# Side-chain swaps in a minibinder against an SCP2 domain-containing protein

The target is an SCP2 domain-containing protein from Mucorales.

Target sequence: MSSESPQLVSNLLLPELERQLTEDQNLWPNVKGLFIVTVTKKKKAAAIWYLLLQGKDIMPLITSSEEDARSGVKGKIRTVKVQVDDADLLNFITGGMTGVKAYMTGKIKVRGDLLLAQRLEEVFEKLGGRERAIEFIKNNEQALAMTNKSKL

Starting binder: SIAKEQEDALVMMMILQFFLKQVEASLAKQFKGEPLEGEDYFEVEESDLEEFQQKLDKIAKLDLPEFQKKFLASLQKTLAGHKAKLKKVQAQ

Co-folded model of the target and the binder:
Amino acid sequence: MSSESPQLVSNLLLPELERQLTEDQNLWPNVKGLFIVTVTKKKKAAAIWYLLLQGKDIMPLITSSEEDARSGVKGKIRTVKVQVDDADLLNFITGGMTGVKAYMTGKIKVRGDLLLAQRLEEVFEKLGGRERAIEFIKNNEQALAMTNKSKL
Amino acid sequence: SIAKEQEDALVMMMILQFFLKQVEASLAKQFKGEPLEGEDYFEVEESDLEEFQQKLDKIAKLDLPEFQKKFLASLQKTLAGHKAKLKKVQAQ
């Protein structure tokens, strides 16, 4: 497999989003589904994230561990597979691209219940997490710049 | 703007049309008693069709051009057929 774990912006953003959900139940979406998100870089799979959403009464889980996600399922769950490049996922999370546009232009590839998949945009938009994600990126800009410094 | 709202409604109706194709395929398997194997099949429930109806009801409140009204009417007709098919599946 890949012998290298590439630096992905999503590796910083997704744990932050999960932290925000853990701290504030009012942010929990009224969505039920297991979203399996394959993040690509240069058209190669670079990470897999599991977004387990089980309605407003069960804490959401965002994890890179398939075992943790599957063990968290309470009852029946519908699965949606999503494939997206790291940069496109960032644009989607931060509001730079709508889910409808992403799907119709092929920037997000979806397998499974398309109507449920459309609900994923509601998760990011209604949580207010886009503004928090942007602020998180700004606060970590120096670390991201130092990661790329050797390329100047 | 009214033009942006109409464009968004049209795109949503296109997504809804694709979803109805998934429902059709899944209901056919459920009716035949075949397994729902594969990533694009799921057990269709009344709540799926109720959610679909709610989205159509929201679109129906918009001031739509005639071709979009015809598209909406076609989606309503297909949904009604799927509701009837689901009842047949449940009666087995």
């Amino acid at each position: 497999m890949s012998s290298e774990s590439p630096q992905l912006v999503s590796n910083l953003l997704l744990p932050e989003l999960e932290r925000q959900l853990t701290e504030d139940q009012n942010l929990w979406p009224n969505v039920k589904g297991l979203f399996i998100v394959t993040v690509t870089k240069k058209k190669k799979a670079a990470a897999i994230w599991y977004l387990l959403l089980q309605g407003k009464d069960i804490m959401p889980l965002i994890t890179s561990s398939e075992e943790d996600a599957r063990s968290g399922v309470k009852g029946k769950i519908r699965t949606v597979k999503v494939q997206v490049d790291d940069a496109d996922l960032l644009n989607f999370i931060t509001g730079g691209m709508t889910g409808v546009k992403a799907y119709m232009t092929g920037k997000i590839k979806v397998r499974g219940d398309l109507l449920l998949a459309q609900r994923l945009e509601e998760v990011f938009e209604k949580l207010g997490g886009r503004e928090r994600a942007i602020e998180f990126i700004k606060n970590n800009e120096q670390a991201l710049a130092m990661t790329n410094k050797s390329k100047l | 703007s009214i033009a942006k709202e109409q464009e968004d409604a049209l795109v949503m109706m296109m997504i809804l049309q694709f979803f109805l194709k998934q429902v059709e395929a899944s209901l056919a398997k459920q009716f035949k008693g075949e397994p729902l194997e594969g990533e694009d099949y799921f057990e269709v429930e009344e709540s799926d069709l109720e959610e679909f109806q709610q989205k159509l009801d929201k679109i129906a409140k918009l001031d739509l051009p005639e071709f979009q009204k015809k598209f909406l009417a076609s989606l309503q007709k297909t949904l009604a057929g799927h509701k009837a098919k689901l009842k047949k599946v449940q009666a087995q």

All structures and binding effects here are computed, and only experiments could confirm them.

## Variant 1: D40Y

What happens when tyrosine replaces Asp40 in the binder's loop?

Prediction: Computed binding goes down sharply from the starting design, our reference until a variant outranks it. Asp40 forms a salt bridge with target Arg111 and a hydrogen bond to the backbone of target Gly112. The variant cannot be placed reliably, plausibly because a bulky, neutral ring cannot stand in for a small carboxylate.

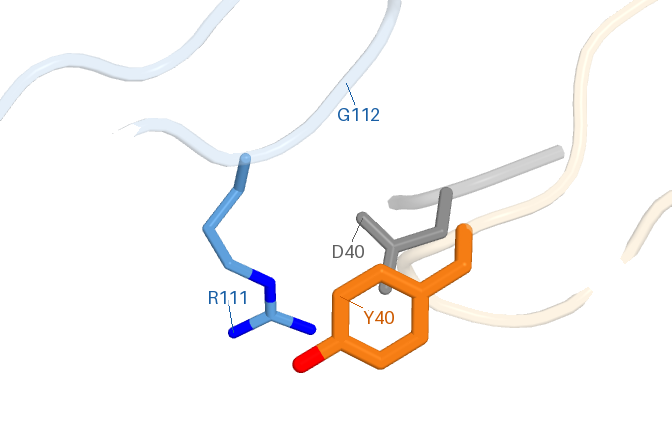
D40Y overlaid on the reference pose by target Arg111 and Gly112, with the old side chain gray, the new orange and target residues blue. Here and below, any dashes link polar atoms that lie close in one sampled model; some don't hold up in repeat predictions, and the text doesn't count them.

## Variant 2: Q22Y and D40E

How does tyrosine in helix 1 combine with a longer loop acid?

Prediction: Predicted affinity decreases greatly. Binder Gln22 hydrogen-bonds to the target backbone at Gly112 and Leu114. Glu40 keeps its charge, so size may matter here, but the variant's pose is uncertain and neither swap is isolated.

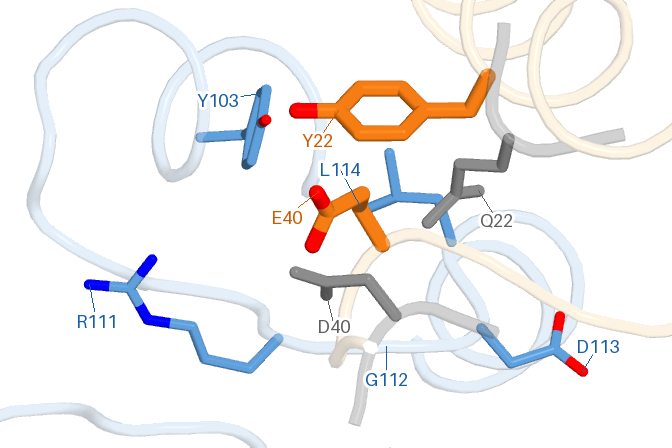
Q22Y and D40E near target Arg111, Gly112 and Leu114.

## Variant 3: E39D and E51I

What if a loop acid shortens while helix 2 takes an isoleucine?

Prediction: The variant is far inferior by the score. In the reference, Glu39 forms salt bridges with target Lys81 and Arg111, and Glu51 with target Arg119. Both swaps could disrupt these pairs, though no dependable pose shows it.

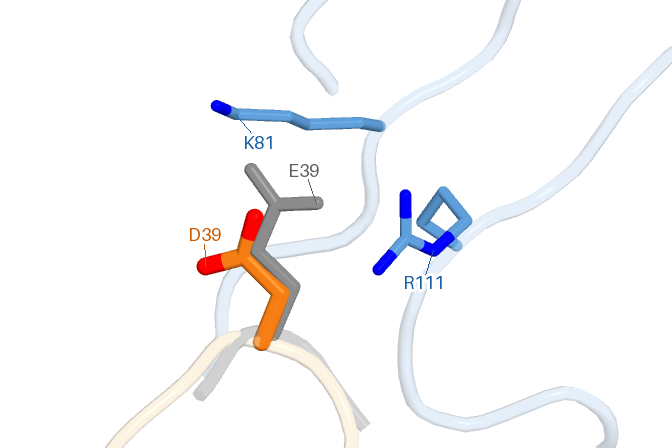
E39D overlaid on the reference pose, with target Lys81 and Arg111.

## Variant 4: F19Y

What does a hydroxyl on binder Phe19, in helix 1, do?

Prediction: Predicted affinity increases greatly, making this the reference. Either ring rests against target Leu115, and binder Met14 now meets target Met104. No hydrogen bond appears for the hydroxyl, so the contacts hardly explain the size of the gain.

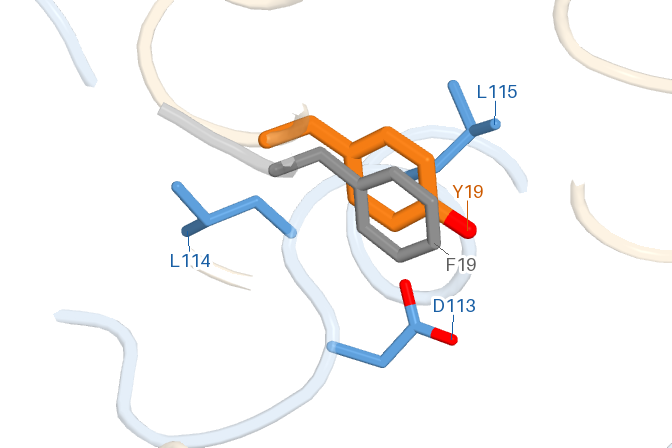
F19Y beside target Asp113, Leu114 and Leu115.

## Variant 5: Y19E and E51D

How do glutamate in helix 1 and a shorter acid in helix 2 fare?

Prediction: Computed binding goes down steeply. Binder Tyr19 and Glu51 both touch target Leu115 in the reference, and Glu51 pairs with target Arg119. A charge probably suits that leucine less than a ring does, but the pose is unresolved and either swap could be responsible.

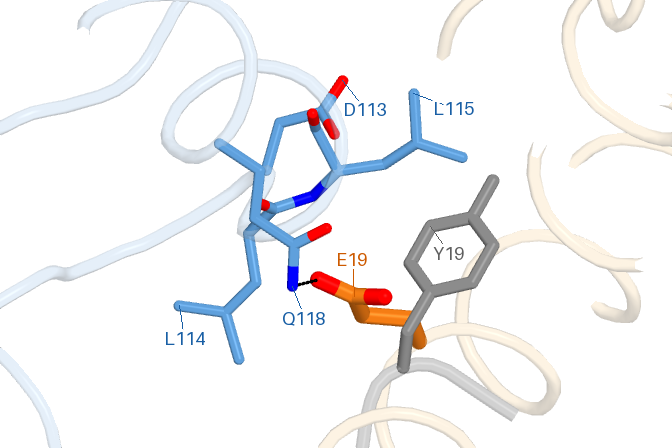
Y19E with target Asp113, Leu114, Leu115 and Gln118.

## Variant 6: Q22I and F42Q

What if a helix 1 position turns nonpolar and a loop position polar?

Prediction: By the score, the pair is far inferior. Isoleucine cannot make the side-chain hydrogen bonds of binder Gln22, and glutamine lacks the ring that binder Phe42 lays against target Arg78 and Asp113. Without a trustworthy pose, both remain possible causes.

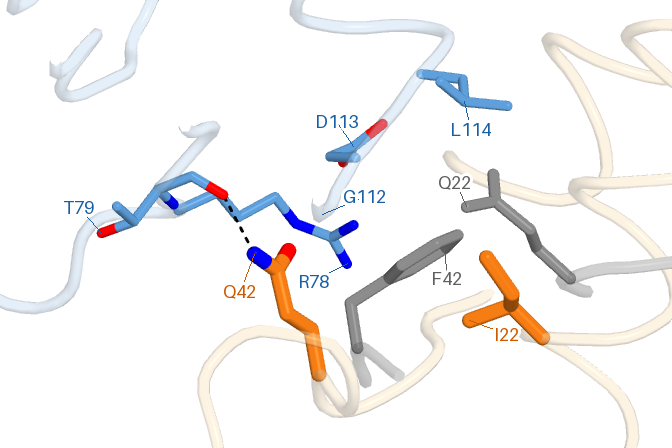
F42Q and Q22I near target Arg78, Gly112, Asp113 and Leu114.

## Variant 7: V11Y and F52V

What comes of adding a ring to helix 1 and removing one from helix 2?

Prediction: Computed binding goes up, and both swaps enter the reference. Binder Tyr11 touches target Val100 as valine did, while Val52 only grazes target Leu115, against which Phe52 packed. Binder Glu51 and Lys55 lose polar links to target Arg119 and Gln118, respectively. These changes leave the gain unexplained.

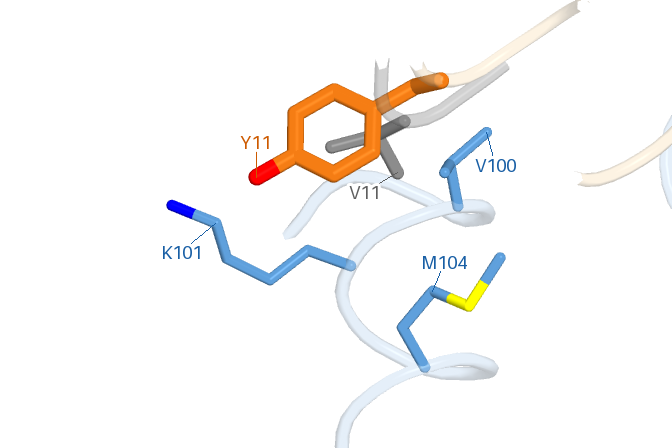
V11Y beside target Val100, Lys101 and Met104.

## Variant 8: A3E

Does an acid near the start of helix 1 matter?

Prediction: Predicted affinity is about unchanged, and the reference stays. Neither alanine nor glutamate at binder position 3 keeps steady contact with the target, which probably explains the indifference.

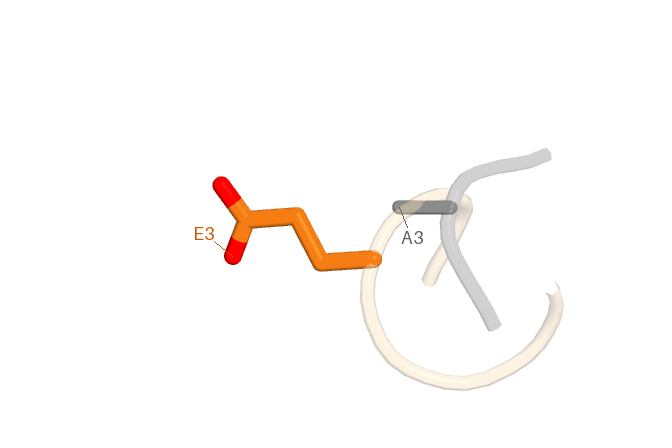
A3E, with no target residue close enough to draw.

## Variant 9: L16V

What follows from shortening binder Leu16 in helix 1?

Prediction: Computed binding holds roughly level, so leucine remains. Valine gives up steady contact with target Leu115, while binder Tyr11 gains target Met104 and binder Glu51 regains target Arg119. The lost contact may be minor, or offset by these additions.

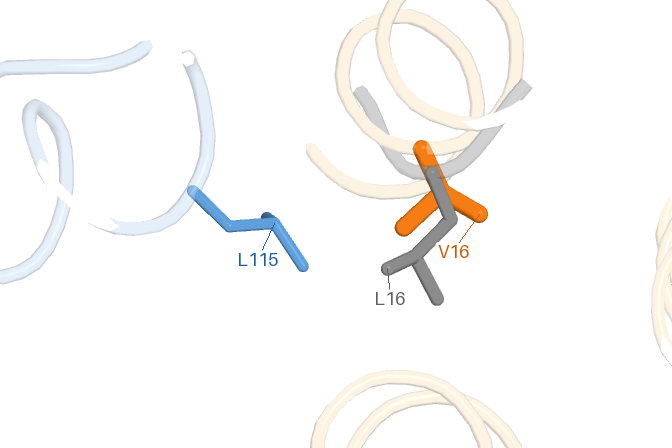
L16V next to target Leu115.

## Variant 10: D40N and F42D

What if the loop's negative charge moves from position 40 to 42?

Prediction: Predicted affinity decreases sharply. Binder Asn40 keeps the hydrogen bond to target Gly112 but loses the salt bridge to Arg111. Binder Asp42 still touches target Arg78, yet brings its charge close to target Asp113. Lost attraction and added repulsion may outweigh the salt bridges gained on helix 2.

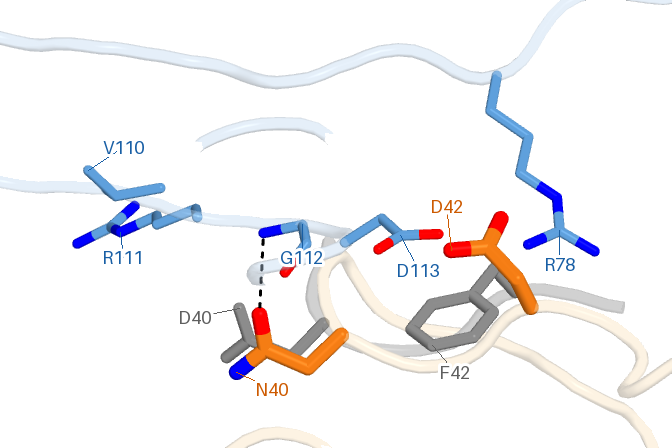
F42D and D40N with target Arg78, Arg111, Gly112 and Asp113.

## Variant 11: Q22N and K55M

How does a shorter amide in helix 1 combine with methionine in helix 2?

Prediction: This variant is inferior by the score. Binder Asn22 scarcely reaches target Gly112 and lacks glutamine's hydrogen bonds, while Met55 contacts target Leu115 as lysine did. Shorter reach is a plausible cause, though the swaps are not separated.

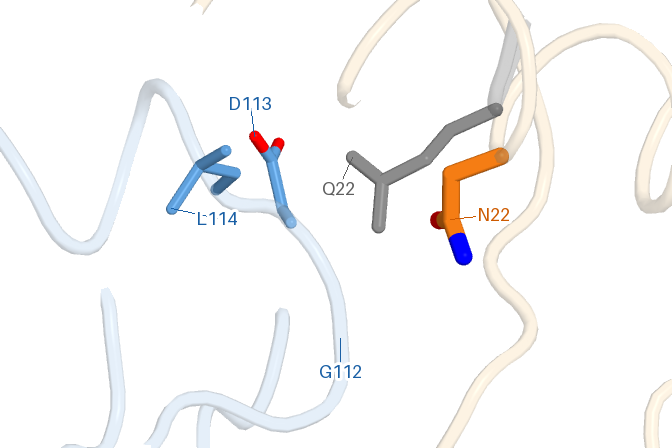
Q22N near target Gly112, Asp113 and Leu114.

## Variant 12: Q22M and D40N

What do methionine in helix 1 and asparagine in the loop do together?

Prediction: Computed binding goes down by a wide margin. Binder Met22 still lies against target Leu114, and Asn40 still bonds to target Gly112. Gone are the glutamine's hydrogen bonds and the salt bridge to target Arg111, suggesting that similar size cannot replace polar chemistry here.

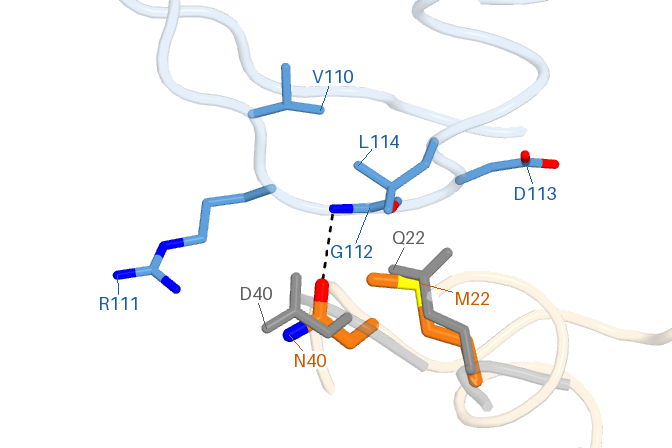
Q22M and D40N beside target Arg111, Gly112 and Leu114.

## Variant 13: E51F

How does a ring compare with binder Glu51 in helix 2?

Prediction: Predicted affinity decreases. Phe51 keeps contact with target Leu115 and adds Arg119, but binder Lys55 stops packing against target Leu115, and binder Glu39 against target Arg111. Phenylalanine also rules out the salt bridge to target Arg119 seen in some variants, which may contribute.

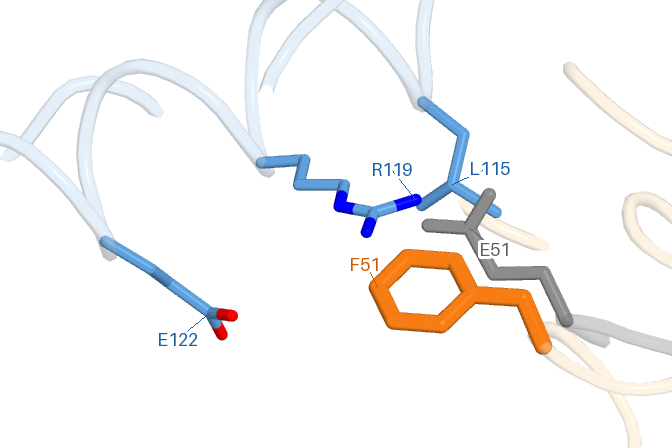
E51F with target Leu115, Arg119 and Glu122.

## Variant 14: Y19R

What happens with arginine at binder position 19 in helix 1?

Prediction: The swap is far inferior by the score. Arg19 keeps contact with target Leu115 and pairs with Asp113, but also approaches the target's positive Arg78. Binder Ile15 loses target Tyr103. Together with variant 5, this suggests the site prefers a neutral ring to either charge.

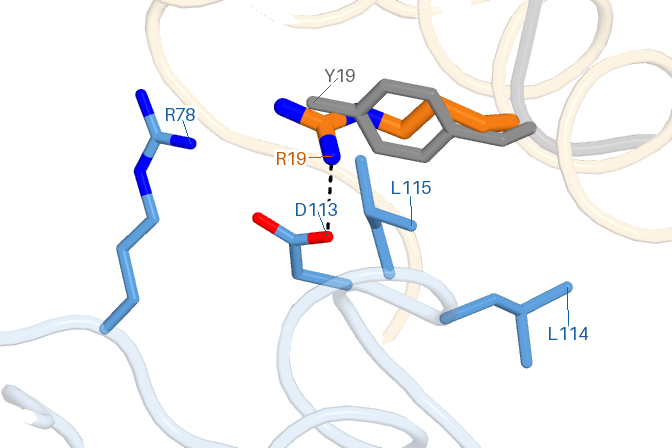
Y19R among target Arg78, Asp113, Leu114 and Leu115.

## Variant 15: Y11F and I15F

What do two phenylalanines, a turn apart on helix 1, do?

Prediction: The pair is superior by the score and becomes the reference. Binder position 11 shifts from target Val100 to Lys101 and Met104. Binder Ile15 touched target Val100, Tyr103 and Met104; Phe15 trades the last for Leu114, Leu115 and Gln118. The larger ring probably fills this mostly nonpolar surface more fully.

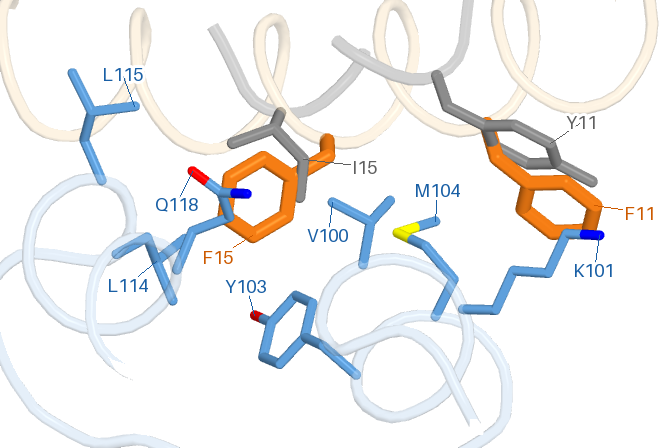
I15F and Y11F with target Val100, Lys101, Tyr103, Met104, Leu114, Leu115 and Gln118.

## Variant 16: F11Y

Does restoring the hydroxyl at binder position 11 matter?

Prediction: The variant is comparable by the score, and Phe11 stays. Both rings contact target Lys101 and Met104. This points to I15F as the main source of the preceding gain.

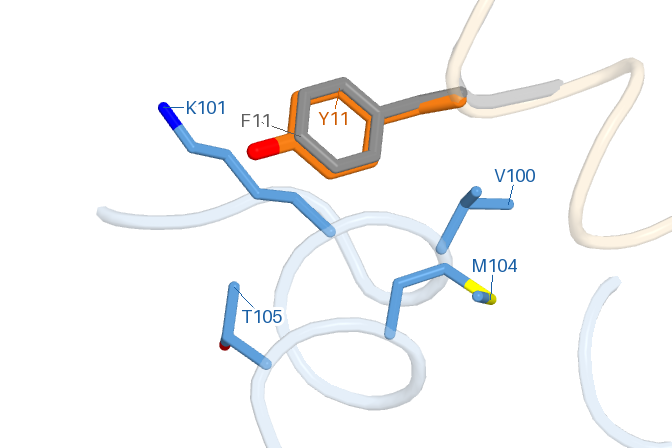
F11Y beside target Val100, Lys101, Met104 and Thr105.

## Variant 17: F11Y and A28D

What if that tyrosine comes with an aspartate farther along helix 1?

Prediction: Computed binding is essentially steady, and the reference stands. Tyr11 again meets target Lys101 and Met104, and binder position 28 makes no lasting target contact as either residue.

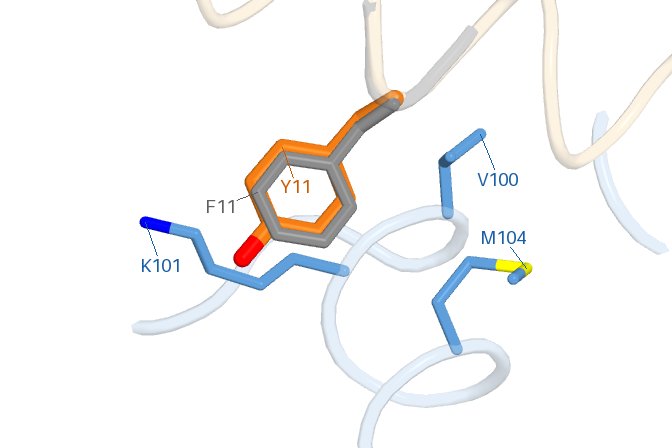
F11Y near target Val100, Lys101 and Met104.

## The overall best design

Variant 15 ranks highest, with predicted affinity far above the start. It differs from the starting binder by V11F, I15F, F19Y and F52V, and its interface is modelled with confidence.

Final binder: SIAKEQEDALFMMMFLQFYLKQVEASLAKQFKGEPLEGEDYFEVEESDLEEVQQKLDKIAKLDLPEFQKKFLASLQKTLAGHKAKLKKVQAQ

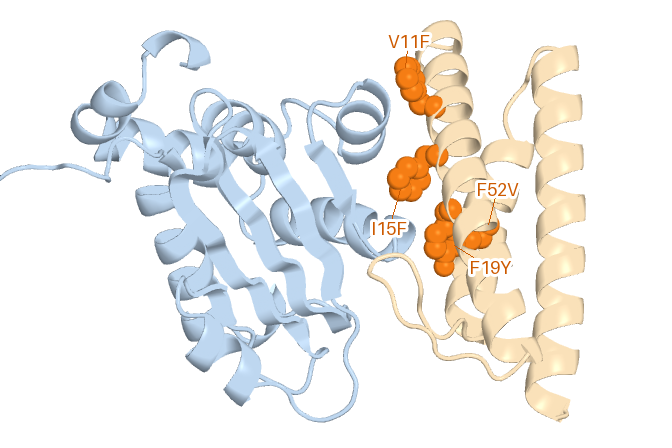
The final complex, with the target pale blue, the binder pale orange and side chains that differ from the start as orange spheres.

## What this target wants from a binder

The predictions favor an aromatic face on binder helix 1. Phenylalanine at 15 spans the target surface from Val100 to Leu115, and tyrosine at 19 covers target Leu114 and Leu115. Position 11 accepts either ring against target Lys101 and Met104.

They also favor keeping the polar contacts beside that face. Binder Gln22 bonds to the target backbone at Gly112 and Leu114, Asp40 pairs with target Arg111, and Glu39 pairs with target Lys81 and Arg111. Binder Phe42 lies against target Arg78 and Asp113, and Glu51 complements target Arg119. Support for positions 22, 39 and 42 comes only from paired swaps, so it is less certain.

The predictions disfavor charge at binder position 19, rings at 40 or 51, and probably an acid at 42 or the loss of Gln22's hydrogen bonds. The swaps tried at binder positions 3, 16 and 28 make little computed difference.